Client: The target is a helix-turn-helix domain-containing protein from Streptosporangiaceae.

Target sequence: MATATREKTGRPLRPRMPVPDPEVQPLLTVPEMGLIFGMSRASAYKAAHSDDIPTIRVGKLIMIPTAKLRELLGLS

Starting nanobody, numbered sequentially: DVQLVESGGGLVQPGGSLRLSCAASGDTSNIDIMGWYRQAPGKQRELVATISSSGLIYYADSVKGRFTISRDNAKNTVYLQMNSLRPEDTAVYYCNAEVILSDYPPEDYWGQGTLVTVSS

Folding the sequences together gives this model.
């Protein structure tokens, strides 16, 4: 099945660059997630506030657990 | 607030090289992505290259293979090595920093720009 980058349609997100190794970078910022998927800043934050992307709070920040993101994408 | 100061612009012949630097000062602990944009006369400002604090890098297609972005986190400085320069690279180059303080979209900070002219 062809994949496309979509925020809330239930279709798989397609990274435009490698997702980092969780041992090197266990958490991603929302702007870094946006870079990986080729999203605008506004779209990245909208996605981060949705249920489509695994997030956690670290203080005031929303961050993405890299291992969870890799699992969502079917990566190791 | 973050202050950005660019340097390294100038006049260079086609095929030449320049290295731009951008030093950040002020409240630098929350800078995430730094990068370079450029604006040629009569054109919109366009993204050239970005680098995150973790080393994630993006290049515009027009500069891939010729430009290299790098970052010294200890100095809060980002660099753009520009090789094989062409007349179409002539532009004012702006440093940008994206600062994250909350779960809201980041704040952008911009330098005043440094002129690069590629001409015989």
């Amino acid at each position: 099945m062809a994949t496309a980058t979509r925020e809330k349609t239930g279709r798989p997100l397609r990274p435009r660059m490698p997702v980092p190794d969780p041992e090197v970078q266990p958490l991603l910022t929302v702007p870094e997630m946006g870079l990986i998927f080729g999203m605008s800043r506004a779209s990245a934050y909208k996605a981060a506030h949705s249920d489509d992307i695994p997030t956690i709070r670290v203080g005031k920040l929303i961050m993405i657990p890299t291992a969870k993101l890799r699992e969502l994408l079917g990566l190791s | 607030d973050v202050q950005l100061v660019e340097s390294g612009g100038g006049l260079v012949q086609p095929g030449g090289s320049l290295r731009l630097s951008c030093a950040a000062s002020g409240d630098t602990s929350n800078i995430d992505i730094m990068g370079w944009y450029r604006q040629a006369p009569g054109k919109q400002r366009e993204l050239v290259a970005t680098i995150s604090s973790s080393g994630l890098i993006y290049y515009a297609d027009s500069v891939k293979g010729r430009f290299t972005i790098s970052r010294d986190n200890a100095k809060n400085t980002v660099y753009l090595q520009m090789n094989s320069l062409r007349p179409e690279d002539t532009a004012v180059y702006y440093c940008n920093a994206e600062v994250i303080l909350s779960d809201y979209p980041p704040e952008d900070y911009w330098g005043q720009g440094t002129l690069v002219t590629v001409s015989s």

Consultant: All structures and binding outcomes here are computed estimates, and none has been measured.

Client: What happens with S54T in the nanobody's CDR2 and L101I in CDR3?

Consultant: The starting design has no reliable pose, so neither original residue has known contacts. This variant is predicted to bind worse. It also lacks a reliable pose, leaving no contacts to explain the drop. The starting design remains the current lead.

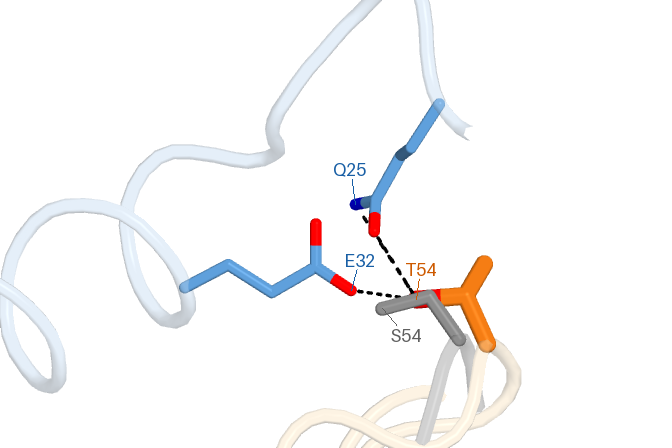
S54T near target Q25 and E32, with old side chains in gray, new ones in orange and target residues in blue. In every panel, a dashed line is a polar contact in that particular model; the text counts only contacts that most of the models share.

Client: From the same start, what about I33L in CDR1, together with S54T and P106D in CDR3?

Consultant: Predicted binding improves, and this becomes the current lead. A pose emerges in which L33 rests against target P31, E32 and L35, T54 hydrogen-bonds to target Q25 and E32, and D106 makes a backbone hydrogen bond with target R41. Leucine plausibly suits that partly nonpolar helix surface, and a hydroxyl suits the polar pair, but no single mutation can take the credit.

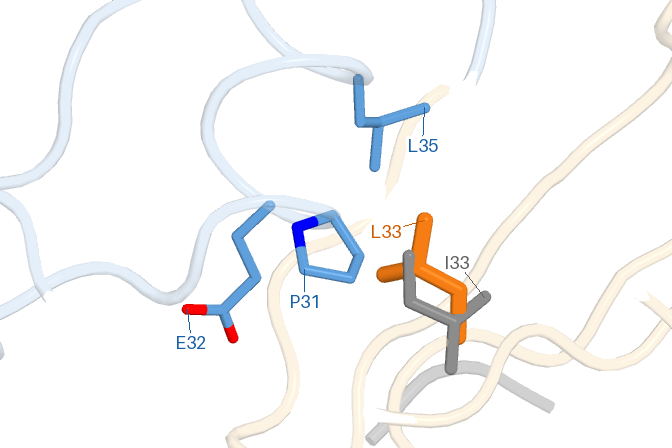
I33L beside target P31, E32 and L35.

Client: How about T54V, I100V and S102G? Besides T54's hydrogen bonds, I100 lies against target T29 and L61, and S102 against target K60.

Consultant: The variant is predicted to bind far worse, with no dependable pose. Removing a hydroxyl at 54, shrinking 100 and loosening CDR3 with glycine could each contribute. The current lead stays.

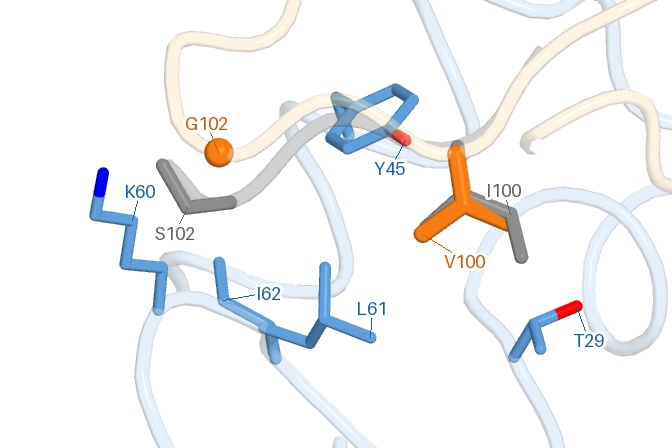
I100V and S102G overlaid on the earlier pose, with target T29, K60 and L61.

Client: And S102D alone, changing the serine that meets target K60?

Consultant: Binding is predicted to be about the same, so the serine stays. D102 only grazes target K60 and L61. An acid beside a lysine might seem attractive, but no salt bridge appears.

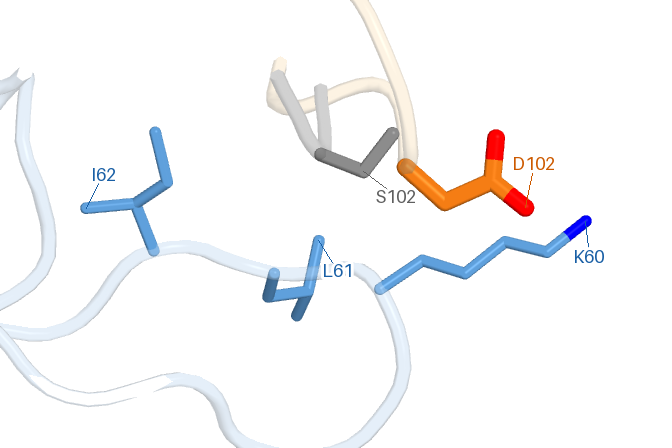
S102D with target K60, L61 and I62.

Client: What does I100T do to the CDR3 residue touching target T29 and L61?

Consultant: It leaves predicted binding essentially unchanged, and is not kept. T100 still meets L61 but loses T29, which suggests that isoleucine's contact with T29 contributes little.

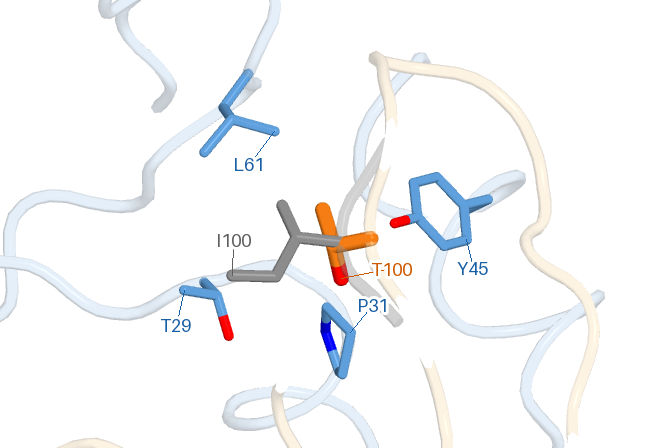
I100T with target T29, P31 and L61.

Client: What about T54V by itself, where threonine hydrogen-bonds to target Q25 and E32?

Consultant: This is predicted to bind far worse, and the pose becomes unreliable. Valine has nearly threonine's shape, with a methyl replacing the hydroxyl, so the lost hydrogen bonds are the likely cause. This mutation could also account for the earlier drop with I100V and S102G. The current lead keeps T54.

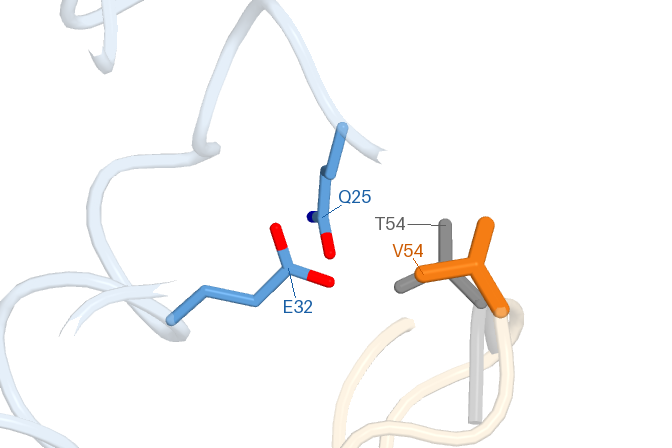
T54V overlaid on the earlier pose, with target Q25 and E32.

Client: Take S52Q and Y58Q in CDR2, plus L101P. S52 hydrogen-bonds to target E32, Y58 lies against target R16, M17 and L35, and L101 just brushes target Y45 and L61.

Consultant: Predicted binding is much worse, with no trustworthy pose, so the current lead holds. Glutamine may be too long at 52 and a poor substitute for the ring at 58, while proline may distort CDR3. Their effects cannot be separated.

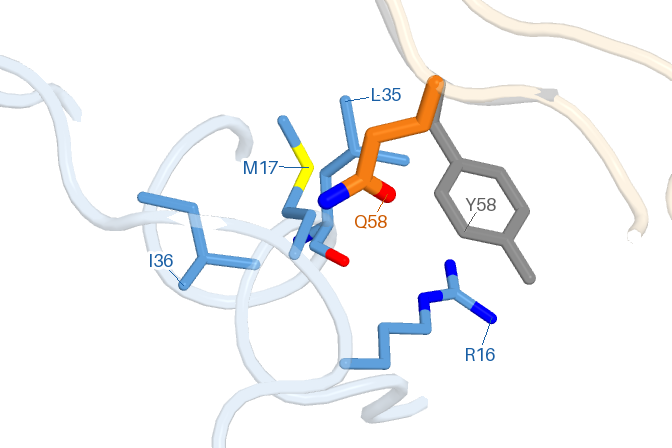
Y58Q overlaid on the earlier pose, with target R16, M17 and L35.

Client: How do T54I, V99W and E107Q fare? T54 bonds to target Q25 and E32. In CDR3, V99 has a backbone hydrogen bond with target R41, which E107 scarcely reaches.

Consultant: They are predicted to bind far worse together and are dropped. No reliable pose remains. Isoleucine, like valine, lacks the hydroxyl at 54, which may be explanation enough, so little can be said about the other mutations.

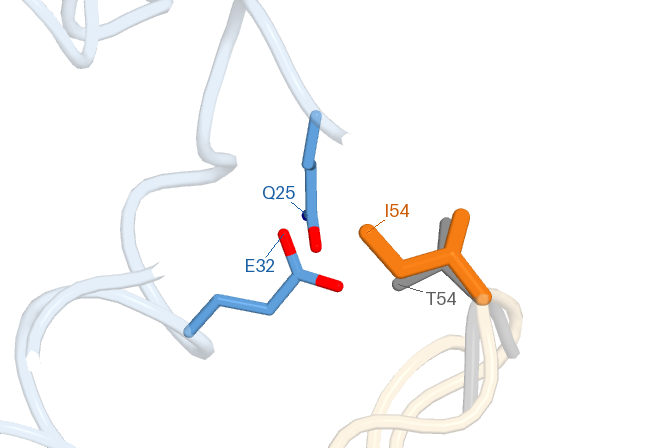
T54I overlaid on the earlier pose, with target Q25 and E32.

Client: What of D32R in CDR1 with L56I in CDR2? Nanobody D32 hydrogen-bonds to target T29 but sits near the like charge of target E32. L56 nestles against target M17, E32, L35 and I36.

Consultant: The prediction is far worse binding, without a dependable pose, and the current lead stands. Arginine removes the like-charge pairing, but it is much larger and may sacrifice the T29 bond. Isoleucine branches closer to the backbone than leucine and may fit poorly. Either could be responsible.

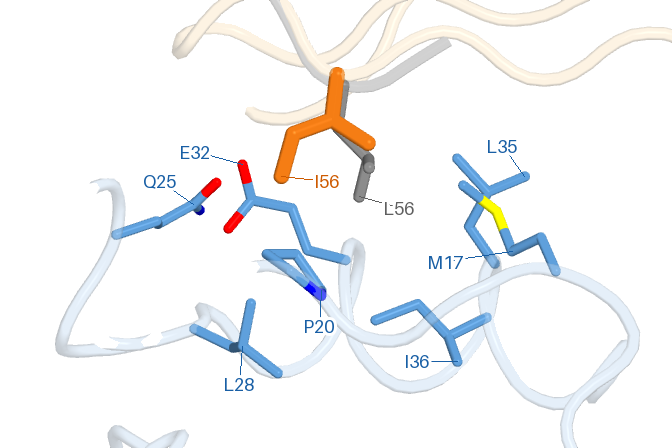
L56I overlaid on the earlier pose, with target M17, E32, L35 and I36.

Client: And S102L with D103N in CDR3? S102 touches target K60, while D103 has a salt bridge to target R57 and a backbone hydrogen bond with target H49.

Consultant: This pair is predicted to bind worse and is not kept. Its pose is uncertain. Neutral asparagine cannot form the salt bridge, a plausible cause, though the bulkier leucine may matter too.

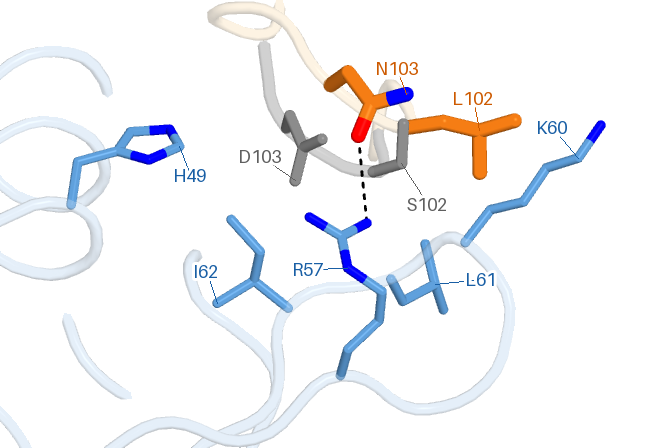
S102L and D103N with target H49, R57 and K60.

Client: What about I100L, at the position resting on target T29 and L61?

Consultant: It is predicted to bind better and becomes the current lead. L100 retains both partners and adds target P31. Leucine branches farther from the backbone, which probably lets it cover nonpolar surface that isoleucine and threonine both miss.

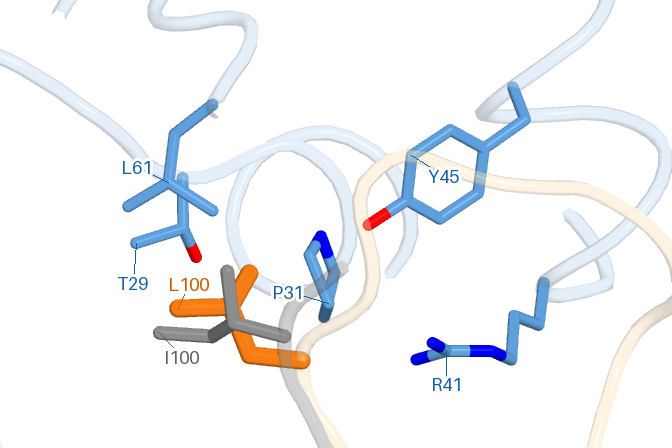
I100L with target T29, P31 and L61.

Client: With L100 in place, what does S102D do? The serine still touches target K60.

Consultant: Predicted binding hardly moves, so S102 remains. D102 rests against K60, again without a salt bridge. A negative charge here seems to add nothing.

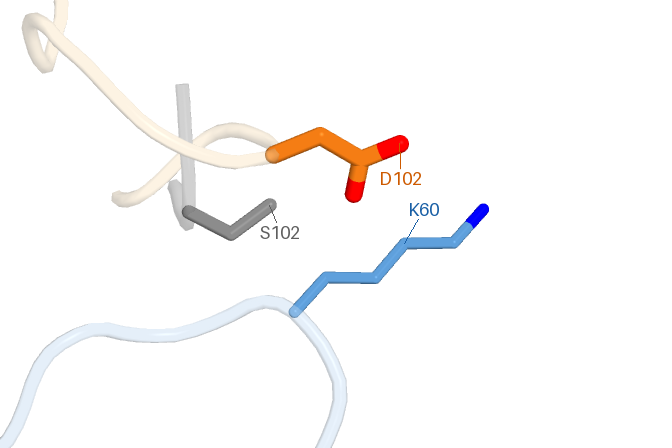
S102D beside target K60, with the old binder overlaid on the new pose.

Client: How about D106P and D108Q in CDR3? In the current lead, D106 forms a salt bridge with target R41 and hydrogen-bonds to the backbone of target A42. D108 has no consistent target contact.

Consultant: This variant is predicted to bind far better and takes over as the current lead. P106, the starting residue restored, sits against target P31 and Y45, while Q108 makes no lasting contact. Elsewhere, D103 gains packing against target H49 and a backbone-to-backbone hydrogen bond with target K60, and T54 settles against target Q25. V99 loses its bond to target R41, and S102 its packing on K60.

Proline may stiffen the loop and offer a nonpolar face that outweighs the lost salt bridge. D108Q could also help by altering charge or loop shape, so the gain belongs to the pair.

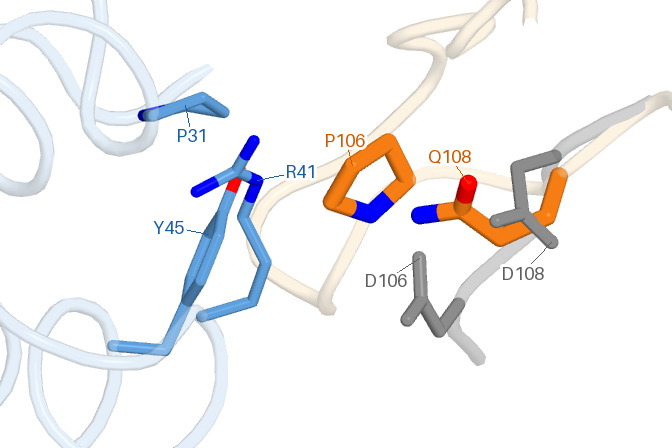
D106P and D108Q with target P31, R41 and Y45, the old binder overlaid on the new pose.

Client: What happens with L33R, T54E and S102E? L33 touches target P31 and L35, T54 bonds to target Q25 and E32, and S102 now only skims target Y45, K60 and L61.

Consultant: Binding is predicted to be much worse, and no reliable pose is left. Arginine would put a charge on a nonpolar patch, and glutamate at 54 would trade the hydroxyl for likely repulsion from E32. The blame cannot be divided, and the current lead is unchanged.

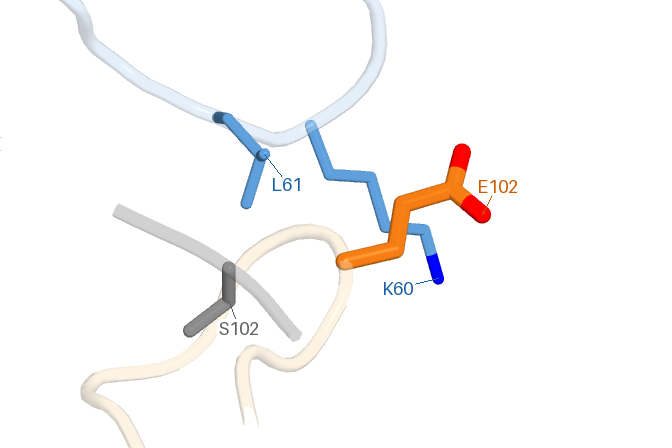
S102E overlaid on the earlier pose, with target K60 and L61.

Client: And D103S? The aspartate salt-bridges to target R57, lies against target H49 and I62, and has backbone hydrogen bonds with H49 and target K60.

Consultant: The serine version is predicted to bind far worse, so D103 stays. S103 loses all those contacts and merely brushes target Y45. The charged side chain probably anchors this part of CDR3, holding the backbone where it can bond too. That fits the earlier drop involving D103N.

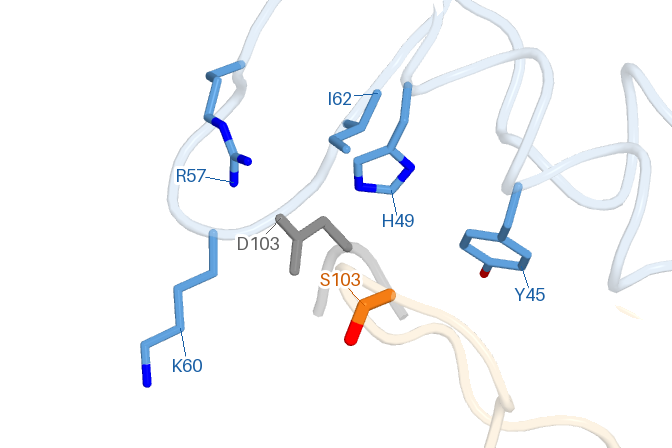
D103S with target Y45, H49, R57 and K60.

Client: What does L56V do, where leucine now lies against target E32 and I36?

Consultant: Predicted binding becomes far worse, the pose is unreliable, and L56 stays. Valine is shorter and branches next to the backbone, so it probably cannot fill the same space. Isoleucine shares that branching, although its variant also carried D32R.

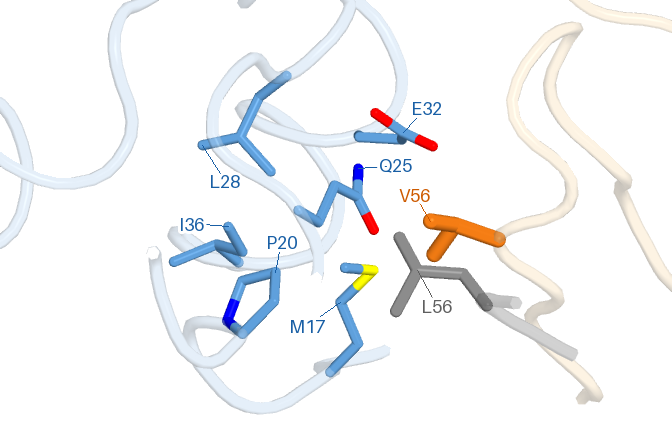
L56V with target E32, I36 and neighboring residues.

Client: Which design is best overall?

Consultant: The current lead, which differs from the start by I33L, S54T, I100L and D108Q. It is predicted to bind far better than the starting design, with moderate confidence in the modelled interface.

Final sequence: DVQLVESGGGLVQPGGSLRLSCAASGDTSNIDLMGWYRQAPGKQRELVATISSTGLIYYADSVKGRFTISRDNAKNTVYLQMNSLRPEDTAVYYCNAEVLLSDYPPEQYWGQGTLVTVSS

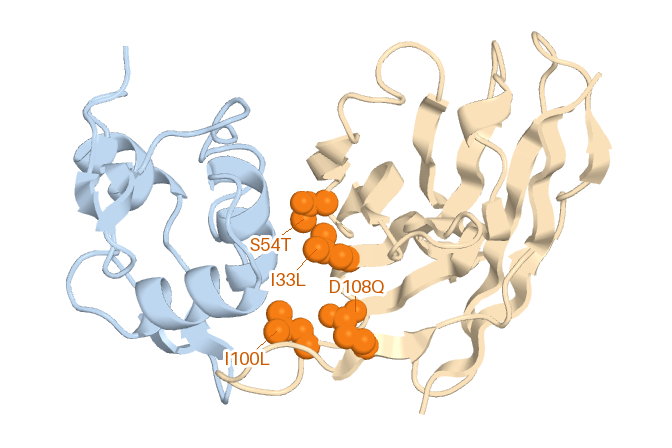
The final complex, with the target in pale blue, the binder in pale orange and side chains that differ from the start as orange spheres.

Client: So what does this target want from a binder?

Consultant: The predictions favor a hydroxyl at nanobody position 54 for target Q25 and E32, leucine at 56 against target E32 and I36, leucine at 100 reaching target P31 and L61, and aspartate at 103 for target R57. Single mutations support each of these.

With less direct evidence, they favor L33 against target P31 and L35, and P106 against target P31 and Y45, accompanied by Q108. The modelled interface also uses nanobody D32 at target T29, S52 at target E32, T50 and Y58 at target L35, E98 in a salt bridge with target R41, and P105 at target Y45.

They argue against losing the hydroxyl at 54, shortening leucine 56 or removing the acid at 103. Aspartate at 102 brings no predicted benefit, so a nearby opposite charge alone is weak grounds for a mutation.